# Designing a nanobody against the ribonuclease P protein component of Vibrio campbellii

Target sequence: MNTYAFNRELRLLTPEHYQNVFQQAHRAGSPHFTIIARNNKLSHPRLGLAVPKKQIKTAVGRNRFKRLARESFRNNQHQLPNKDFVVIAKKSAQDLSNEELFKLFDKLWHRLSRPSRG

Starting nanobody, numbered sequentially along its chain: QVQLVESGGGMVQPGGSLRLSCAASGFTDETLSMSWVRRAPGKGPEWVSVILDFLDEKSYADSVEGRFTISRDNAKNTLYLQMNSLKPEDTALYYCARFVLSDDSAKTYWGQGTQVTVSS

Structure prediction before any mutation:
């Protein structure tokens, strides 16, 4: 059985990792959060999280969004391309239920999984 | 209309110090990173330092770590780079940059740069 754990190897760990994505990102956006991505040179996807305090002001709210984003990534990791992904929260993400957030995550993962010519 | 304006460059001897400033105006969308990039004569751009606001974390290129300190003053909407123990190889045009996310774009904005020259 494949593991669905969220290991350290699946995480963006340093500011340099994030900056690399920011420099040449493909974007899939929604009113509630955005996912940006950049091809990596690894054999697996990685996830970074950007949950600005200006968008989600409570620690509880930020931790909830991070937990749901990690869970969605973890459950999709074997279908995702070898890209570094950054999930960026907006204030209105707090208004969505867990089910609504997971459906939106699935939609955006799909948009970012399309092959490109380059 | 967005604007980034660098200042604080100049001539200094090896071992000296300078403090660069980058004043920002007109930014209404979410800034995710603020950074310094330099371009030495005859060279391409080299990343120097970055702040990720959402992680409250900073990072530096190996060539400047321990000598340079990136910081910001949110009240003045200004990014800083404190440069100590300057070397001739630090001579470059220094640019500040912001990565900004809006509803339909994700892109970097650049200032025009400030010159730093380190020579005896």
């Amino acid at each position: 059985m494949n593991t669905y754990a969220f290991n350290r190897e699946l995480r963006l760990l340093t500011p340099e990792h994030y900056q690399n994505v920011f420099q040449q990102a493909h974007r899939a956006g929604s009113p509630h959060f955005t996912i940006i991505a950049r091809n990596n040179k690894l054999s697996h996807p990685r996830l970074g999280l950007a949950v600005p305090k200006k968008q989600i002001k409570t620690a509880v709210g930020r931790n909830r969004f991070k937990r749901l984003a990690r869970e969605s990534f973890r459950n999709n990791q074997h279908q995702l391309p070898n890209k570094d992904f950054v999930v960026i929260a907006k204030k209105s993400a707090q208004d969505l239920s867990n089910e609504e957030l997971f459906k939106l995550f699935d939609k955006l993962w799909h948009r970012l999984s399309r092959p490109s010519r380059g | 209309q967005v604007q980034l304006v660098e200042s604080g460059g100049g001539m200094v001897q090896p071992g000296g110090s300078l403090r660069l400033s980058c004043a920002a105006s007109g930014f209404t969308d979410e800034t995710l990173s603020m950074s310094w990039v330099r371009r030495a004569p005859g060279k391409g751009p080299e990343w120097v330092s970055v702040i990720l606001d959402f992680l409250d974390e900073k990072s530096y290129a190996d060539s400047v770590e321990g000598r340079f300190t990136i910081s910001r003053d949110n009240a003045k909407n200004t990014l800083y780079l404190q440069m100590n123990s300057l070397k001739p190889e630090d001579t470059a045009l220094y640019y500040c940059a912001r990565f900004v996310l809006s509803d339909d774009s994700a892109k970097t904005y650049w200032g025009q740069g400030t010159q730093v020259t380190v020579s005896s």

All structures and effects on binding described here are computed predictions, not measurements.

## Phe99 to Tyr and Ser105 to Glu

When Phe99 to Tyr and Ser105 to Glu are introduced into the starting nanobody's CDR3, predicted binding improves. Tyr99 keeps an aromatic ring against target Phe22 and Ile36. Glu105, like the serine, only grazes target Arg27, though its negative charge may suit that neighbor. Neither mutation can be credited alone. This variant becomes the template, the best design so far, on which further mutations are made.

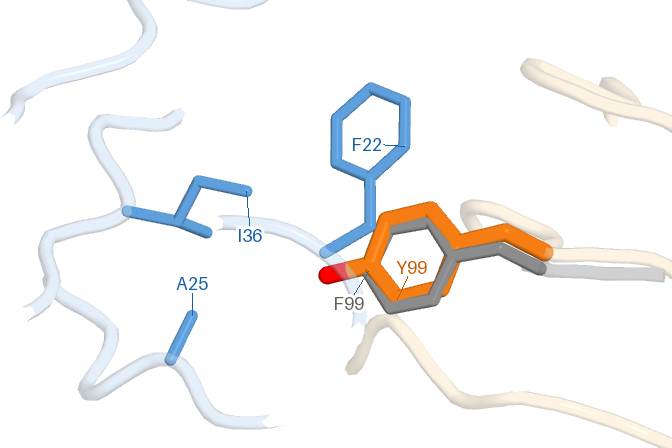
Phe99 to Tyr, with the old side chain gray, the new one orange, and target Phe22, Ala25 and Ile36 blue. These views use one predicted model apiece and draw its polar contacts as dashes; the discussion ignores those that don't recur across predictions.

## Glu30 to Arg and Asp103 to Glu

Changing Glu30 to Arg in CDR1 and Asp103 to Glu in CDR3 greatly hurts predicted binding. In the template, Glu30 rests against target Pro52 and Lys54, and Asp103 makes a backbone hydrogen bond with target Lys90. The variant cannot be placed reliably. Repulsion between the new arginine and Lys54 is one possible cause.

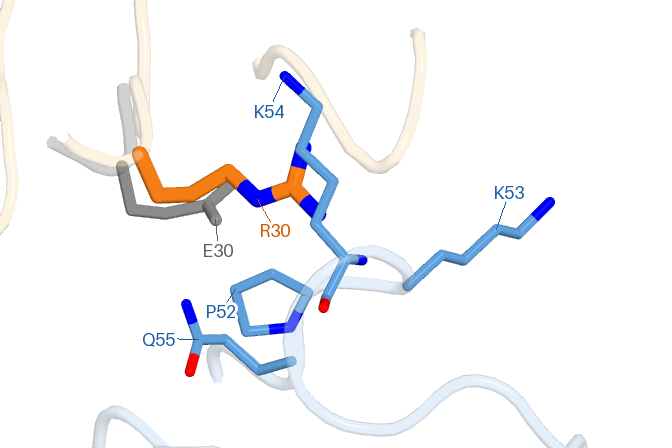
Glu30 to Arg, laid onto the template's pose, near target Pro52, Lys54 and Gln55.

## Glu57 to Arg and Tyr99 to Ser

With Glu57 to Arg in CDR2 and Tyr99 to Ser, the modelled interaction is weakened. Arg57 gains a hydrogen bond to the backbone of target Leu13, and Ser99 gains one to target Gln19, but the ring that covered target Phe22 and Ile36 is gone. The new polar contacts probably cannot repay that lost hydrophobic packing.

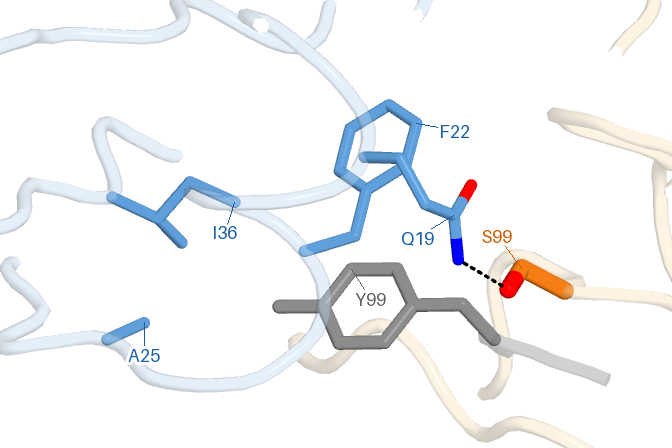
Tyr99 to Ser beside target Gln19, Phe22 and Ile36.

## Glu30 to Thr and Ala106 to Val

The binding prediction for Glu30 to Thr with Ala106 to Val is a gain. Thr30 stays against target Pro52 and Lys54 and adds a hydrogen bond to Gln55 in the same loop. In CDR3, Ala106 hardly reached target Arg27, whereas the larger valine meets target Phe22. Binder Tyr99 also gains a hydrogen bond to target Gln19. Either mutation could be responsible, and both enter the template.

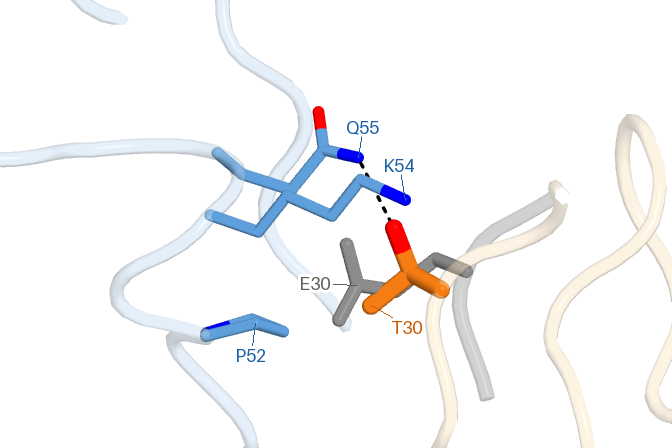
Glu30 to Thr beside target Pro52, Lys54 and Gln55.

## Leu52 to Asp and Tyr99 to Asn

When Leu52 to Asp and Tyr99 to Asn are introduced, predicted binding declines sharply. Leu52, in CDR2, normally covers target Pro15 and Tyr18, while Tyr99 lies along target Gln19, Phe22 and Gln23. No dependable complex emerges, plausibly because small polar side chains are poor partners for the nonpolar parts of this helical face.

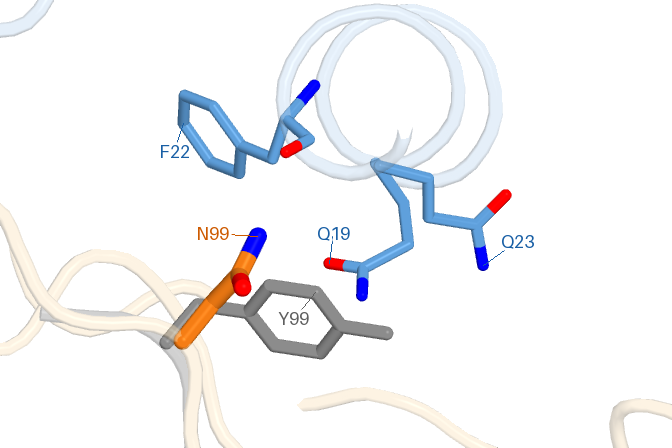
Tyr99 to Asn, laid onto the template's pose, near target Gln19, Phe22 and Gln23.

## Leu52 to Phe and Tyr99 to Phe

Changing both Leu52 and Tyr99 to Phe hurts predicted binding severely. Phe52 retains target Pro15 and Tyr18 and reaches target Phe22, while Phe99 loses its hold on target Gln19. Binder Ser33 also loses its contacts with Gln19 and Phe22. The bulkier residue at 52 may crowd the site, but this pair cannot separate that effect from the missing hydroxyl at 99.

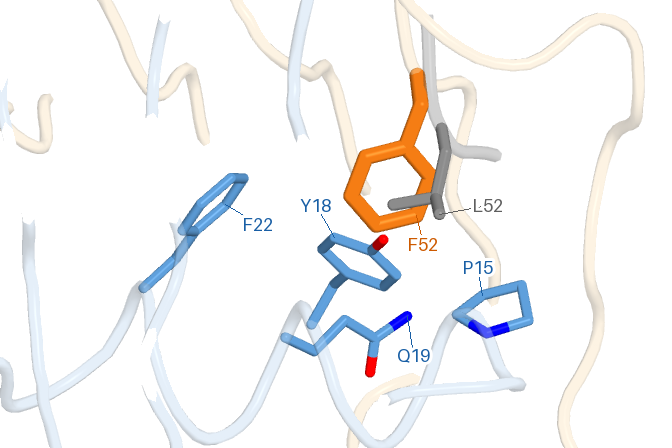
Leu52 to Phe beside target Pro15, Tyr18, Gln19 and Phe22.

## Asp29 to Glu and Phe54 to Leu

In the variant with Asp29 to Glu and Phe54 to Leu, the modelled interaction is much weaker. Phe54, in CDR2, nestles among target Tyr18, Phe22, Leu49 and Ala50. Leucine reaches only target Ala50 and Pro52, giving up both aromatic partners. Since binder position 29 has little contact in either form, the lost ring is the likelier cause, although its CDR1 neighbors also lose hydrogen bonds.

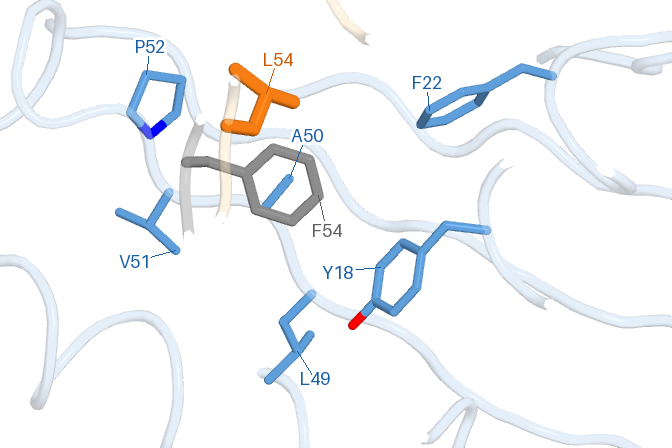
Phe54 to Leu among target Tyr18, Phe22, Leu49, Ala50 and Pro52.

## Leu32 to Trp and Leu52 to Trp

The prediction for Leu32 to Trp with Leu52 to Trp is a large loss of binding. In the template, Leu32 of CDR1 sits against target Phe22 and Ile88, and Leu52 against target Pro15 and Tyr18. The variant's placement is uncertain. Tryptophan is also hydrophobic, so excess bulk at either site is a reasonable suspect.

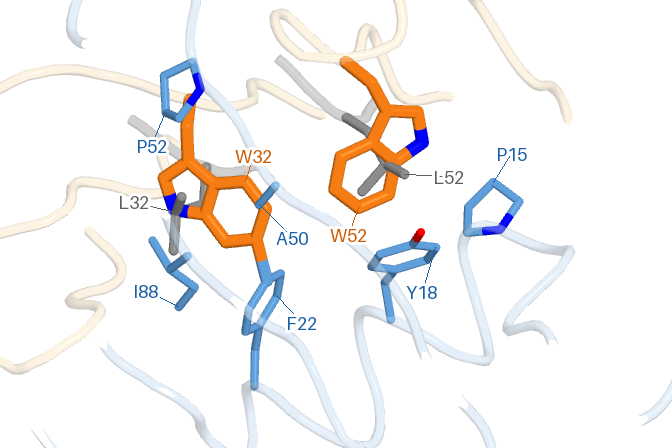
Leu32 to Trp and Leu52 to Trp with target Pro15, Tyr18, Phe22 and Ile88.

## Leu32 to Trp

When Leu32 to Trp is introduced alone, predicted binding declines steeply, again without a trustworthy arrangement of the complex. This mutation is therefore enough to disrupt the modelled interface. The space beside target Phe22 and Ile88 appears to fit leucine but not a broad, rigid indole ring.

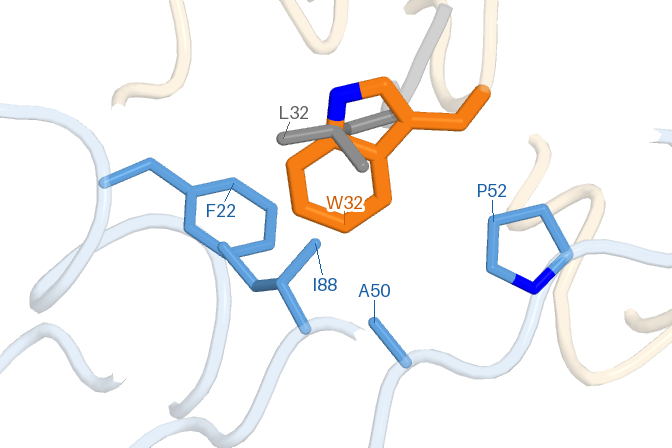
Leu32 to Trp with target Phe22, Ala50, Pro52 and Ile88.

## Leu32 to Lys and Phe54 to Pro

Changing Leu32 to Lys and Phe54 to Pro badly hurts predicted binding. Both original side chains lean on target Phe22, and the variant finds no reliable position. Lysine would bring charge into a hydrophobic patch, while proline removes the aromatic ring and constrains the CDR2 backbone. Either could account for the loss.

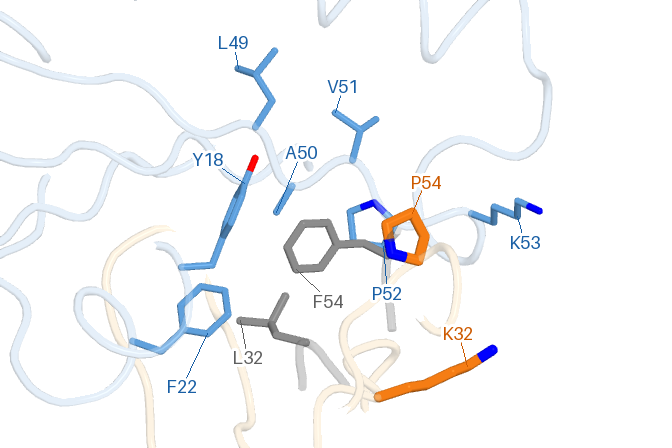
Leu32 to Lys and Phe54 to Pro, laid onto the template's pose, near target Tyr18, Phe22 and Ala50.

## Val50 to Thr and Leu101 to Trp

With Val50 to Thr in CDR2 and Leu101 to Trp in CDR3, the computed interaction is greatly weakened. The more polar Thr50 keeps target Pro15 but loses Gln19. Trp101 keeps target Ile88 and adds Thr34, yet the template's salt bridge between binder Glu105 and target Arg27 disappears. The large ring may shift CDR3, though its effect is not isolated.

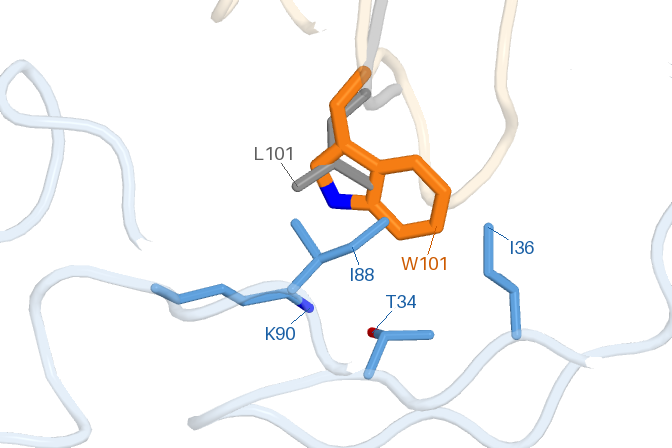
Leu101 to Trp beside target Thr34, Ile36, Ile88 and Lys90.

## Phe54 to Tyr and Glu105 to Tyr

The binding prediction for Phe54 to Tyr with Glu105 to Tyr is a heavy loss. Tyr54 still meets target Tyr18, Phe22 and Ala50, but no longer Leu49. Tyr105 lies against target Arg27 without the charge for a salt bridge. A poorly accommodated hydroxyl at 54, the lost charge pair, or both may be responsible.

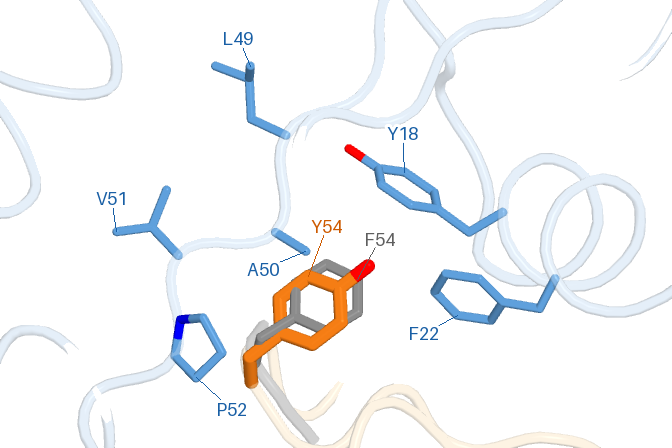
Phe54 to Tyr among target Tyr18, Phe22, Leu49 and Ala50.

## Thr31 to Ile

When Thr31 to Ile is introduced into CDR1, predicted binding holds about steady. Neither side chain makes lasting contact with the target, which probably explains why polarity matters little here. The template keeps threonine.

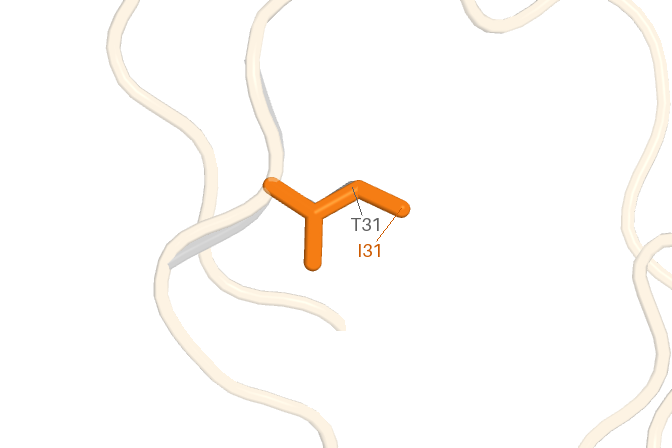
Thr31 to Ile, with no target residue close enough to be drawn.

## Ser59 to Trp and Asp104 to Trp

Changing Ser59 in CDR2 and Asp104 in CDR3 to Trp strongly hurts predicted binding. Trp59 extends from target Pro15 to Glu16. Trp104 reaches target Arg27 but forfeits the aspartate's salt bridge with target Lys90, and binder Val106 comes away from target Phe22. The added surface seems a poor exchange for these interactions.

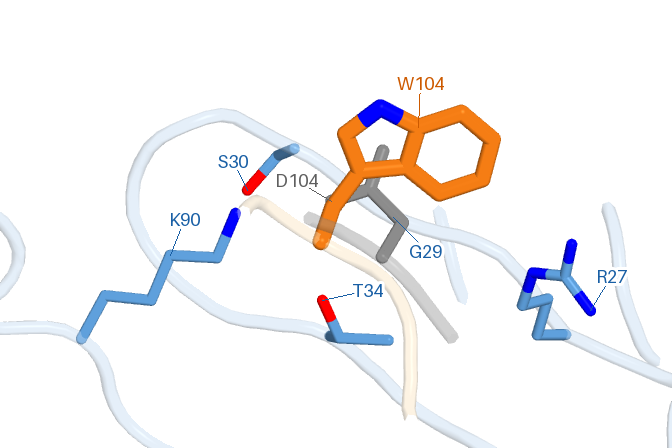
Asp104 to Trp beside target Arg27, Gly29, Thr34 and Lys90.

## Glu57 to Met

In the Glu57 to Met variant, the modelled interaction is strengthened. Glutamate only brushed target Pro15, whereas methionine settles against it, and a flexible nonpolar chain plausibly suits that ring better. New hydrogen bonds also link binder Ser59 to target Glu16 and binder Asp104 to target Thr34. Met57 joins the template.

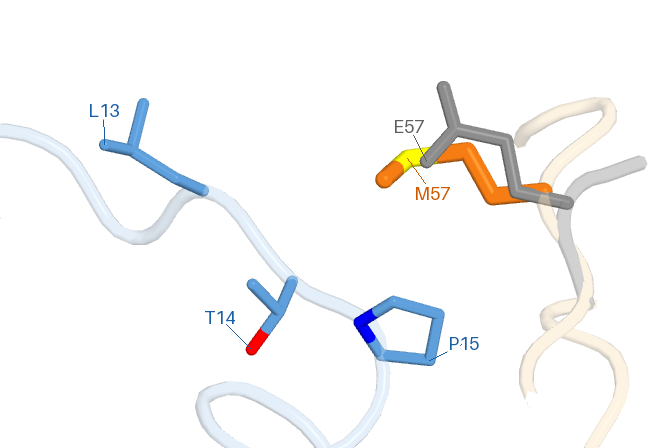
Glu57 to Met beside target Leu13, Thr14 and Pro15.

## Thr30 to Ile and Leu55 to Thr

The prediction for Thr30 to Ile with Leu55 to Thr is a gain in binding. Ile30 gives up target Pro52 and the hydrogen bond to target Gln55, packing instead against Gln55 and target Ile88. In CDR2, Thr55 loses the leucine's contact with target Tyr18. The hydrophobic reach of Ile30 may outweigh these losses, but neither mutation is tested alone. Both are carried forward.

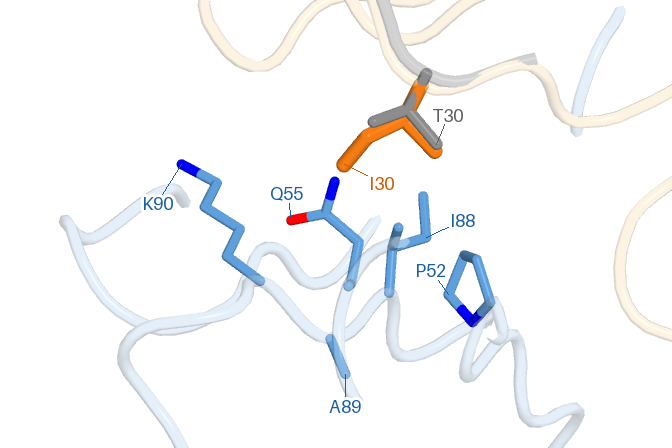
Thr30 to Ile beside target Pro52, Gln55 and Ile88.

## Tyr99 to Phe

When Tyr99 to Phe is introduced alone, predicted binding stays about the same. Both rings lie along target Gln19, Phe22 and Gln23, so the hydroxyl appears dispensable. This points to Leu52 to Phe as the likelier problem in their earlier pairing, although the template has changed since then. Tyr99 is retained.

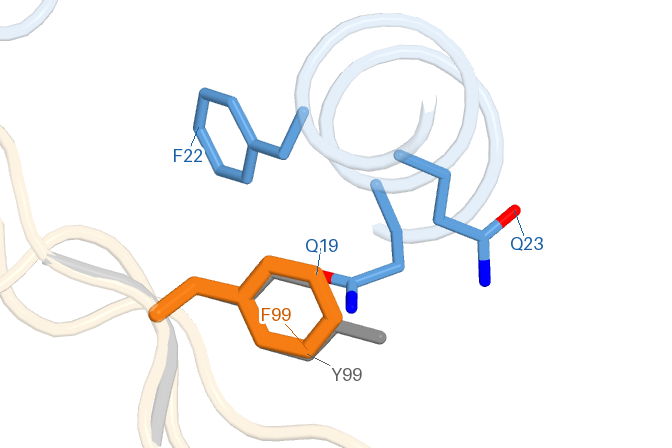
Tyr99 to Phe beside target Gln19, Phe22 and Gln23.

## Leu32 to Tyr and Val50 to Asn

Changing Leu32 to Tyr and Val50 to Asn greatly hurts predicted binding. In the template, Leu32 meets target Phe22 and Ile88, and Val50 meets target Gln19. The variant has no convincing placement. Tyrosine may be too bulky at 32, as tryptophan seemed to be, and the polar asparagine may also contribute.

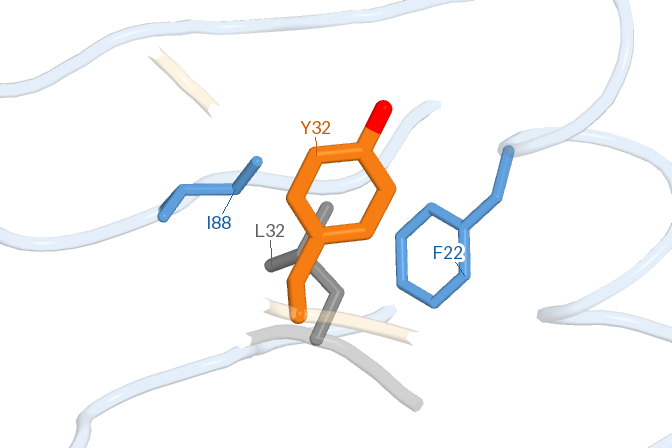
Leu32 to Tyr with target Phe22 and Ile88.

## The final design

The best design is the template obtained with Thr30 to Ile and Leu55 to Thr. It differs from the start by Ile30, Thr55, Met57, Tyr99, Glu105 and Val106. Its predicted binding is far better than the starting nanobody's, and its interface is modelled with confidence.

Final sequence: QVQLVESGGGMVQPGGSLRLSCAASGFTDITLSMSWVRRAPGKGPEWVSVILDFTDMKSYADSVEGRFTISRDNAKNTLYLQMNSLKPEDTALYYCARYVLSDDEVKTYWGQGTQVTVSS

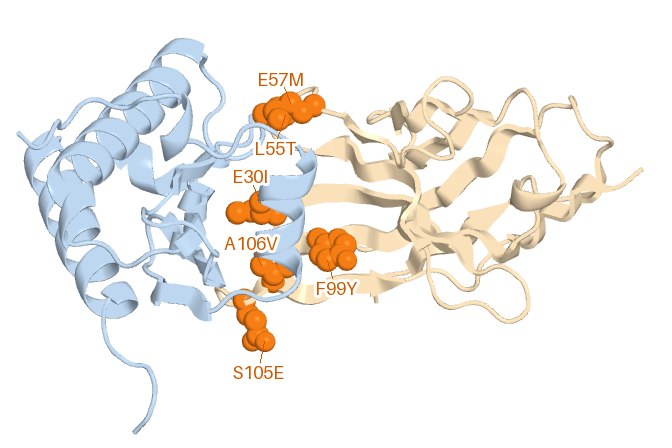
The final complex, with the target pale blue, the binder pale orange, and side chains that differ from the start as orange spheres.

## What this target wants from a binder

The predictions favor a closely fitted hydrophobic core around target Tyr18, Phe22 and Ile88. The binder supplies it with leucines at 32, 52 and 101, phenylalanine at 54, and either tyrosine or phenylalanine at 99. Binder Ser33 and Val50 engage target Gln19 alongside it.

Around that core, the predictions favor moderately sized nonpolar side chains. Methionine at 57, against target Pro15, has the most direct support, while Ile30 and Val106 each arrived with another mutation. Acidic residues at binder positions 104 and 105 complement target Lys90 and Arg27, respectively.

The predictions argue against tryptophan at 32 and, on evidence from paired mutations, against enlarging the other core leucines, placing charged or small polar residues in the core, altering Phe54, or exchanging those CDR3 acids for aromatics. Matching size and charge appears to matter more here than adding bulk.